The target is protease synthase and sporulation negative regulatory protein PAI 1, from Lentisphaerota: MDIHLRILDKAELALVRRVADIVWPITFQEILSPEQMAYMMEMMYAAEVMEREYDEGVSFCGVFDEEKPIGYLAWGRSDSAPDTAKLHKCYLLPEYQGKGIGSMMLNKAKVYAKEAGFAKLRLNVNRNNAKAIKAYVRNGFQTVETVDRAIGHGFFMNDYVMEAEI

The starting design is a helical minibinder of 69 residues: MLTKKEKRENYVKESEKVQKEFLKKHGKTKAEVLLDDKLFDEFKKLTLYTYYFHMYGEGAAKAFIALIN

Predicted starting complex, target first:
């Protein structure tokens, strides 16, 4: 097992969608309806959406076991404050969980954001995603806000907003 | 009755086996599968079926695959 992370170029964003197609059903099976999951997958992972985010300065990073993509993260400037970065995506295939790889990914996101000049790293996590919340707390994040945001079609994102100082 | 941890361990073992067999059958690397729309669709369905089967049972696995077909 040879785990490494690297920044993806625009042509590689399709790999993010491929991993998401597997990891999202597994992650959200007991949290989101199939209809809401399909809606959110297009809202966040359509090729044109991710390409636009990339062009606007969002950094995408792949997590690899040798040449196999096993996870990904994405981060950029947060709209909430000029000193704050936002971790938009952070996912790992279930067979790679429980091995410290998730903590390595979060540490890398903090390092990337700190090197870019940010003082804080902010994220949203579904309130019913207990496994992810526990991992974030273990890695220095704390809840700073609770939000219910309408995203269209009668769907809501029911999240904690969590932050870590970096 | 198996714990969630034991079910996940069974998934990991079986997933490794069936994915190796898939790659051997098609004469492809994992990277090549990820670049081929048809092969990736089959690989995805195989992986997700295996996960749902071990975590939730055969009925849930069949129902899930029916939703994404």
């Amino acid at each position: 097992m040879d785990i490494h992370l690297r920044i993806l170029d625009k042509a590689e964003l399709a790999l993010v969608r491929r991993v998401a197609d597997i990891v999202w059903p597994i992650t959200f099976q007991e949290i989101l309806s199939p209809e809401q999951m399909a809606y959110m997958m297009e809202m966040m992972y359509a090729a044109e959406v991710m390409e636009r985010e990339y062009d606007e300065g969002v950094s995408f990073c792949g997590v690899f076991d040798e040449e196999k993509p096993i996870g990904y993260l994405a981060w950029g400037r947060s709209d909430s404050a000029p000193d704050t970065a936002k971790l938009h995506k952070c996912y790992l295939l279930p067979e790679y969980q429980g091995k410290g790889i998730g903590s390595m990914m979060l540490n890398k996101a903090k390092v990337y954001a700190k090197e870019a000049g940010f003082a804080k790293l902010r994220l949203n996590v579904n309130r019913n995603n207990a496994k992810a919340i526990k991992a974030y707390v273990r890695n220095g994040f704390q809840t700073v806000e609770t939000v219910d945001r309408a995203i269209g079609h009668g769907f809501f994102m029911n999240d904690y907003v969590m932050e870590a100082e970096i | 009755m198996l714990t969630k941890k034991e079910k996940r361990e069974n998934y990991v073992k079986e997933s490794e086996k069936v994915q190796k067999e898939f790659l051997k059958k098609h004469g492809k690397t994992k990277a090549e599968v990820l670049l081929d729309d048809k092969l990736f669709d089959e690989f995805k369905k195989l992986t997700l079926y295996t996960y749902y089967f071990h975590m939730y049972g055969e009925g849930a696995a069949k129902a899930f695959i029916a939703l994404i077909n």

The site centers on a helical stretch of the target, where nonpolar Ile22, Pro25 and Ile26 lie between Arg18 and Asp21 at one end and Gln29 at the other, with Glu30 in the loop beyond. The binder's third helix runs along this surface. Its second helix meets target Lys68 and Pro69 on a strand, and its first meets target Glu95 on another helix. All structures here are computational predictions, and the outcomes are calculated from their interfaces rather than measured. Each variant is made from the parent sequence, meaning the best design so far, and compared with it.

The first variant puts valine in place of Arg8 and tyrosine in place of Asp37. Binder Arg8, on the first helix, lies near the like charge of target Lys131, while Asp37, on the third, forms a salt bridge with target Arg18. Predicted affinity falls sharply, and no reliable complex emerges. Losing the salt bridge is a plausible cause, though the two swaps cannot be separated.

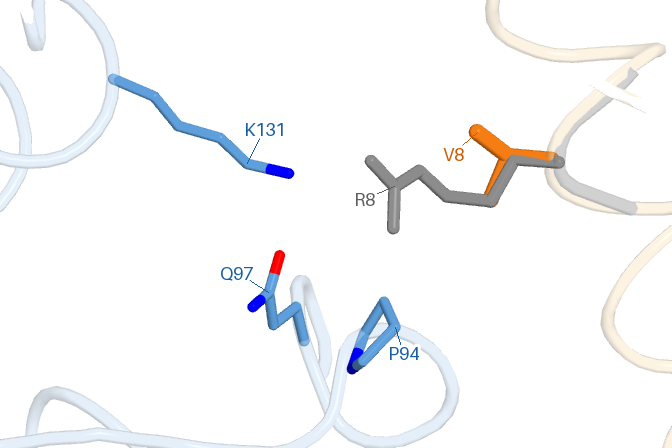
Valine in place of binder Arg8, with the old side chain gray, the new one orange, and target Pro94, Gln97 and Lys131 blue. Dashes in these pictures mark polar contacts in a single prediction; the text goes by what most predictions agree on, which may be fewer bonds.

The next variant has glutamate in place of Arg8, lysine in place of Phe40 and arginine in place of Lys44. Arg8 neighbors target Lys131. On the binder's third helix, Phe40 rests against target Arg18, Asp21 and Ile22, and Lys44 touches the same isoleucine. There is a large fall in predicted affinity, and the binder's position becomes uncertain. One possible reason is that lysine at position 40 brings positive charge toward the target's arginine while removing a broad nonpolar face.

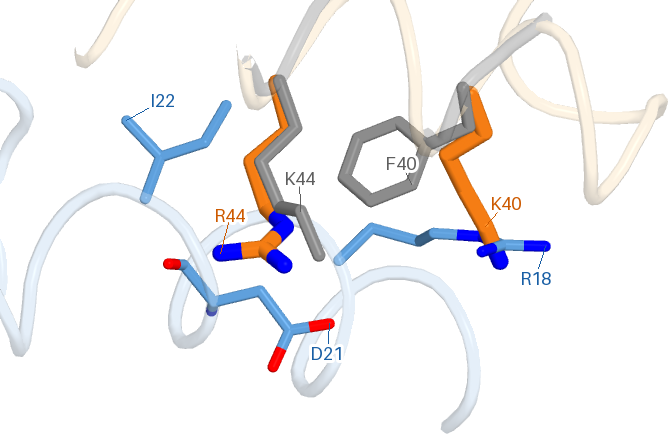
Arginine in place of binder Lys44 and lysine in place of Phe40, beside target Arg18, Asp21 and Ile22.

A single swap, glycine in place of Phe40, removes the ring that covers target Arg18, Asp21 and Ile22. Predicted affinity falls steeply, leaving no dependable model of the complex. A change at this position is therefore enough to do the damage, probably because glycine both empties the contact and favors a helix poorly.

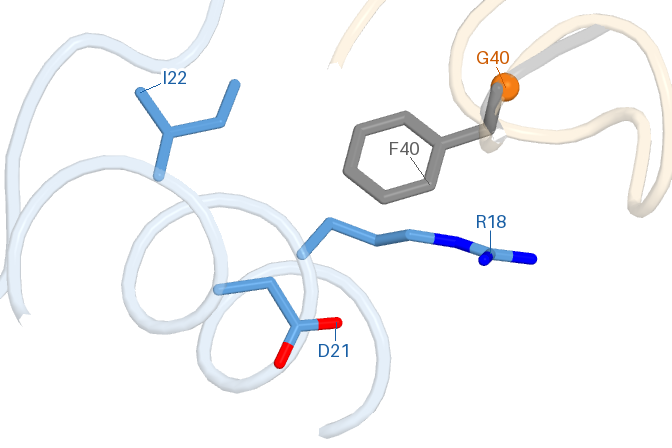
Glycine in place of binder Phe40, with target Arg18, Asp21 and Ile22.

Another variant combines alanine in place of Ser15, proline in place of Lys30 and glutamine in place of Leu48. In the parent sequence, Ser15 on the first helix grazes target Glu95, Lys30 on the second leans on target Lys68, and Leu48 on the third sits among target Ile22, Pro25 and Ile26. Predicted affinity falls a long way, and the new contacts cannot be trusted. A polar amide on the nonpolar patch could be responsible, as could a proline within a helix.

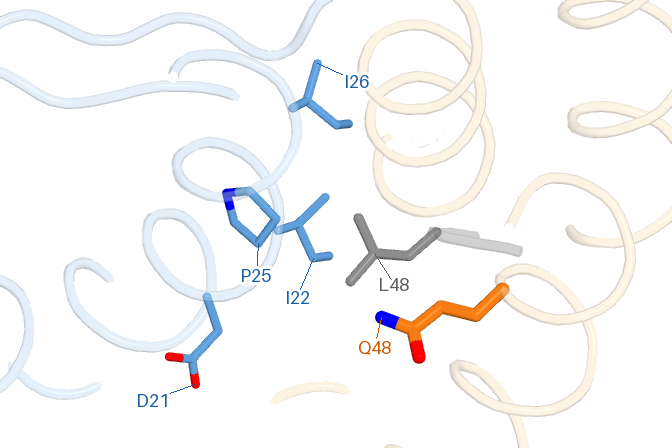
Glutamine in place of binder Leu48, near target Asp21, Ile22, Pro25 and Ile26.

Farther along the third helix comes phenylalanine in place of Tyr52. The tyrosine lies against target Gln29 and makes hydrogen bonds to it and to the backbone of target Pro25. Predicted affinity rises, and this variant becomes the parent sequence. Binder Phe52 keeps the contact with the glutamine without the hydrogen bonds. Since only a hydroxyl has gone, those bonds may not have repaid the cost of taking it out of water.

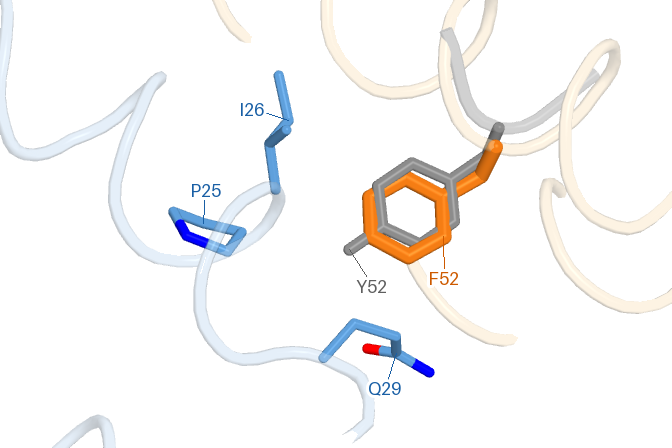
Phenylalanine in place of binder Tyr52, with target Pro25, Ile26 and Gln29.

Phenylalanine in place of Lys4 is then paired with glutamine in place of Leu34. Lys4, on the first helix, has no consistent partner. Leu34, on the second, nestles against target Arg18 and Pro69 and makes a backbone hydrogen bond to that arginine. Predicted affinity falls heavily, with no credible placement of the binder. The leucine swap is the likelier cause, because it makes a nonpolar contact residue polar.

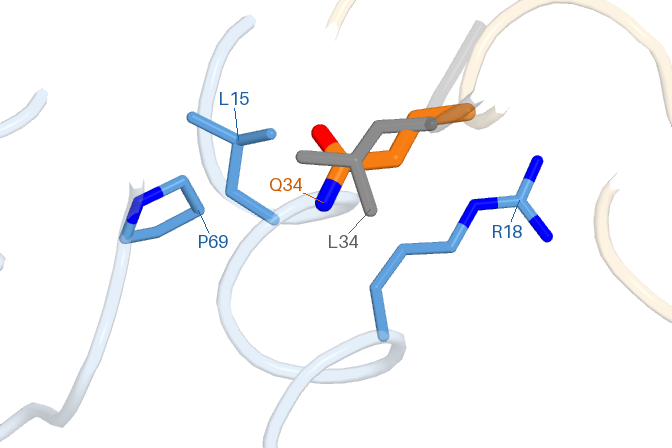
Glutamine in place of binder Leu34, near target Leu15, Arg18 and Pro69.

Lysine in place of Tyr56 changes a third-helix residue that touches target Gln29 and Glu30 and hydrogen-bonds to the latter. Predicted affinity holds about level, and the parent sequence keeps its tyrosine. The lysine lies along target Glu30 and forms a salt bridge with it, which seems to be a roughly even exchange for the ring's contacts.

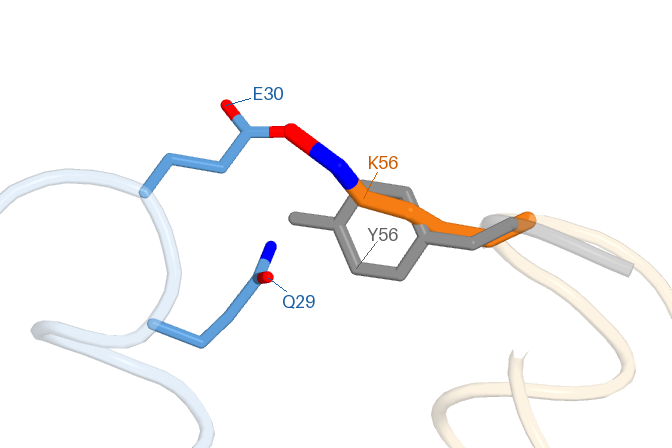
Lysine in place of binder Tyr56, beside target Gln29 and Glu30.

On the same helix, a variant carries aspartate in place of Phe40 and valine in place of Thr47. The phenylalanine spans target Arg18, Asp21 and Ile22, whereas the threonine only brushes that isoleucine. A severe fall in predicted affinity follows, and the complex is poorly defined. Although aspartate might pair with the target's arginine, it would also face an aspartate and cover the isoleucine badly. The valine may contribute too.

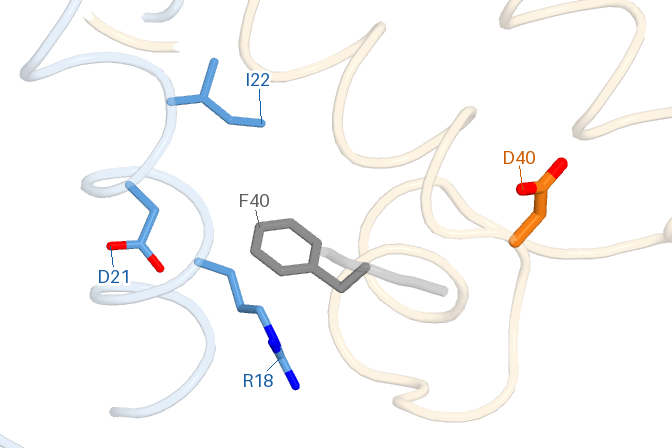
Aspartate in place of binder Phe40, with target Arg18, Asp21 and Ile22.

Next come valine in place of Tyr11 and valine in place of Phe52. Tyr11, on the first helix, touches and hydrogen-bonds to target Glu95, and Phe52 rests on target Gln29. Predicted affinity falls far below that of the parent sequence, and no convincing interface is found. Valine is probably too short to stand in for one or both rings.

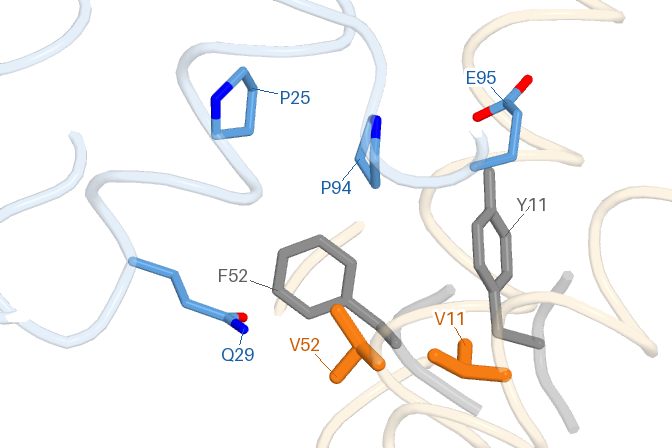
Valines in place of binder Phe52 and Tyr11, with target Pro25, Gln29, Pro94 and Glu95.

Glutamate in place of Asp37 and methionine in place of Phe40 alter both the salt bridge to target Arg18 and the ring over target Arg18, Asp21 and Ile22. Predicted affinity falls sharply, and the binder has no well-supported position. The swaps preserve negative charge and nonpolar character respectively, which suggests that length or shape matters at one position at least.

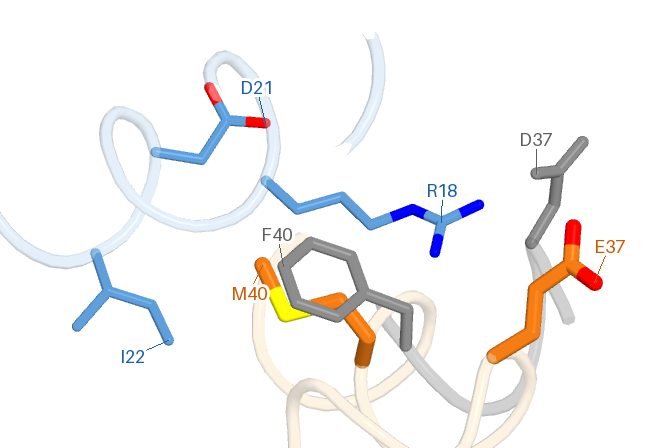
Methionine in place of binder Phe40 and glutamate in place of Asp37, beside target Arg18, Asp21 and Ile22.

The following variant puts tyrosine in place of Lys30, which lies against target Lys68, and asparagine in place of Asp36, a loop residue that skims target Arg18. Predicted affinity rises greatly, and both swaps enter the parent sequence. Binder Tyr30 reaches across target Lys68 and Pro69, Asn36 remains at the margin, and binder Phe43 gains a contact with target Ile22. Trading a positive charge beside a lysine for a broad ring is a reasonable explanation, but the asparagine's share is unknown.

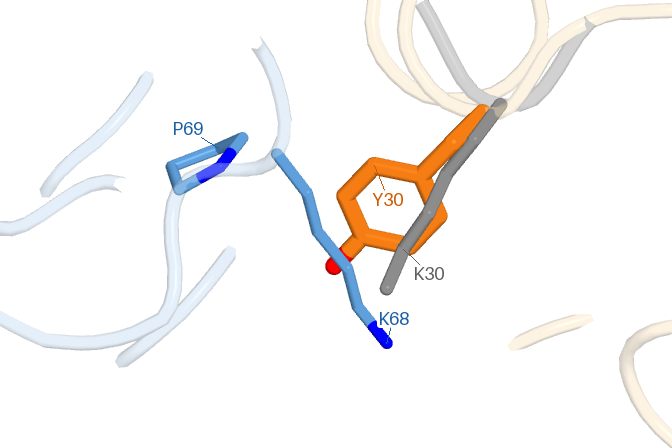
Tyrosine in place of binder Lys30, with target Lys68 and Pro69.

Tyrosine in place of Leu48 enlarges the side chain seated among target Ile22, Pro25 and Ile26. Predicted affinity falls, so leucine stays. The tyrosine keeps those neighbors and adds a hydrogen bond to the backbone of target Asp21, while binder Gln19 gains one to target Lys68. However, binder Lys44 no longer rests on target Ile22, nor binder Tyr56 on target Gln29. The larger ring may disturb the seating of the third helix by more than the new bonds can offset.

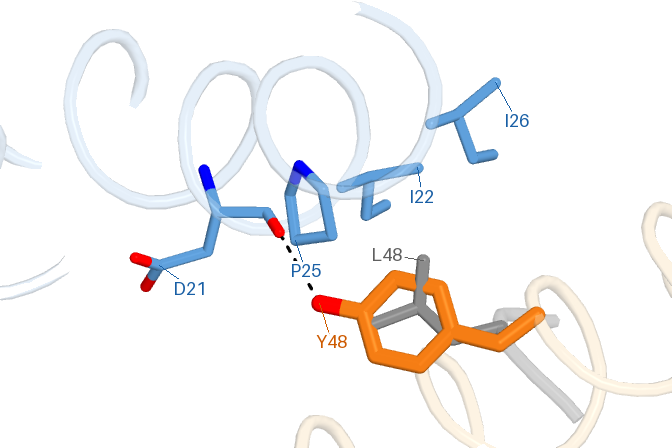
Tyrosine in place of binder Leu48, near target Asp21, Ile22, Pro25 and Ile26.

On the first helix, lysine in place of Gln19 changes a residue in only glancing contact with target Lys68 and Glu95. Predicted affinity is essentially unchanged, and the swap is not kept. The lysine forms a salt bridge with target Glu95, whose benefit may be canceled by lost hydration or by the target's nearby lysine.

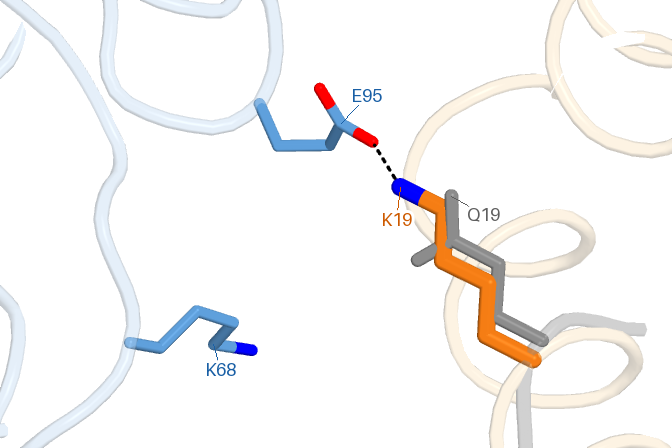
Lysine in place of binder Gln19, with target Lys68 and Glu95.

A further variant has lysine in place of Arg8, serine in place of Phe40 and isoleucine in place of Tyr51. Arg8 is still near target Lys131, Phe40 covers target Arg18, Asp21 and Ile22, and Tyr51 on the third helix touches target Ile26. Predicted affinity falls drastically, with no trustworthy arrangement of the two chains. The earlier glycine result makes loss of the Phe40 ring the leading suspect, without clearing the other swaps.

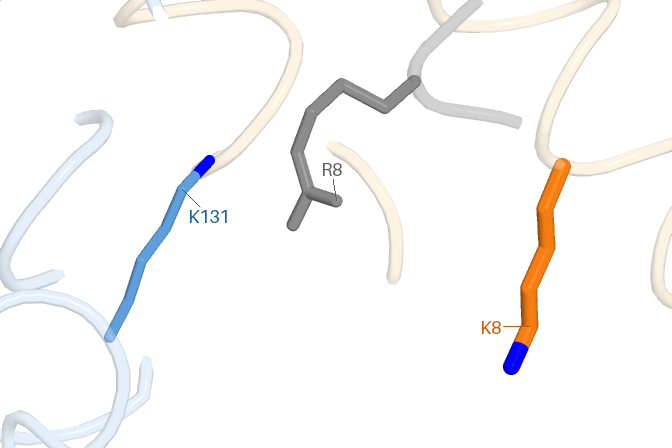
Lysine in place of binder Arg8, beside target Lys131.

Threonine in place of Ser15 comes together with asparagine in place of Lys44. In the current parent sequence, Ser15 hydrogen-bonds to target Glu95, and Lys44 lies along target Asp21 and Ile22. Predicted affinity hardly moves, and neither swap is retained. The threonine only grazes the glutamate, while the asparagine touches the isoleucine and hydrogen-bonds to the backbone of target Asp21. Binder Leu35 picks up target Leu15 as binder Phe43 lets go of target Ile22, so gains and losses appear to balance.

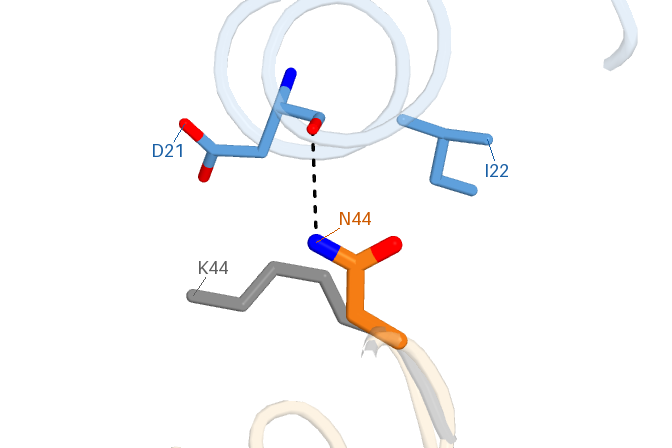
Asparagine in place of binder Lys44, with target Asp21 and Ile22.

Another variant brings phenylalanine in place of Arg8, serine in place of Val18 and isoleucine in place of Ala31. Arg8 sits near the positive charge of target Lys131, while Val18 on the first helix and Ala31 on the second have no lasting target contact. Predicted affinity rises, and all three swaps are carried forward. Binder Phe8 settles on target Pro94 and Glu95, binder Ile31 meets target Pro69, and Ser18 still has no regular partner. Elsewhere, binder Gln19 hydrogen-bonds to target Lys68 and binder Leu35 reaches target Leu15, while binder Tyr11, Tyr30 and Lys44 lose their packing against target Glu95, Pro69 and Ile22, respectively. Nonpolar cover for the prolines and relief of charge repulsion could both help, but no single swap can be credited.

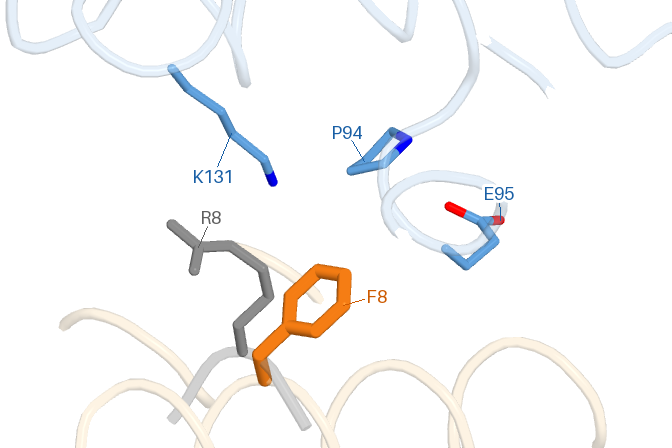
Phenylalanine in place of binder Arg8, with target Pro94, Glu95 and Lys131.

This last variant is the best design overall: MLTKKEKFENYVKESEKSQKEFLKKHGKTYIEVLLNDKLFDEFKKLTLYTYFFHMYGEGAAKAFIALIN

It differs from the start by Phe8, Ser18, Tyr30, Ile31, Asn36 and Phe52. Its predicted affinity is far higher, and its interface is modelled with confidence.

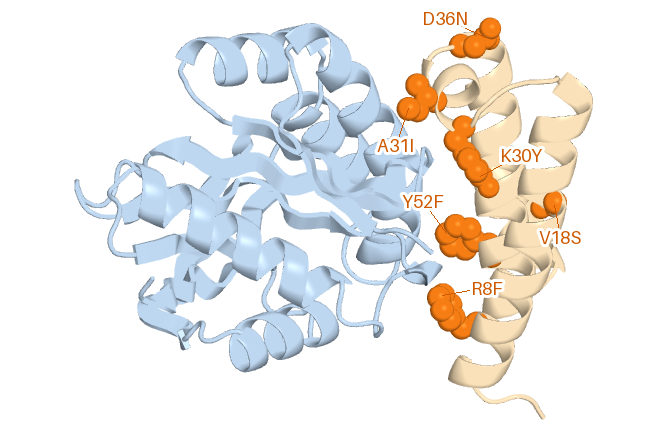
The whole final complex, with the target pale blue, the binder pale orange and the side chains that differ from the start as orange spheres.

Against this target, the predictions favor a third helix that lays well-fitted nonpolar side chains along the surface from target Arg18 to Gln29. Binder position 40 calls for phenylalanine, since every variant lacking it fares far worse, although only glycine is tested alone. Leucine suits position 48 better than tyrosine, and phenylalanine suits position 52 better than tyrosine. Binder Leu34 and Asp37 beside target Arg18, Tyr11 at target Glu95 and Tyr51 at target Ile26 also seem worth keeping, on the weaker evidence of combined swaps.

At the flanks, the favored design has aromatic or other nonpolar side chains at binder positions 30 and 31, facing target Lys68 and Pro69, and at position 8, facing target Pro94. Binder positions 15, 19, 44 and 56 accept the polar or charged alternatives tried with little net effect. The predictions argue against shrinking the central nonpolar residues or making them polar, and more tentatively against placing positive charge beside the target's lysines. They give little reason to add a hydrogen bond or salt bridge for its own sake, especially at the expense of close packing.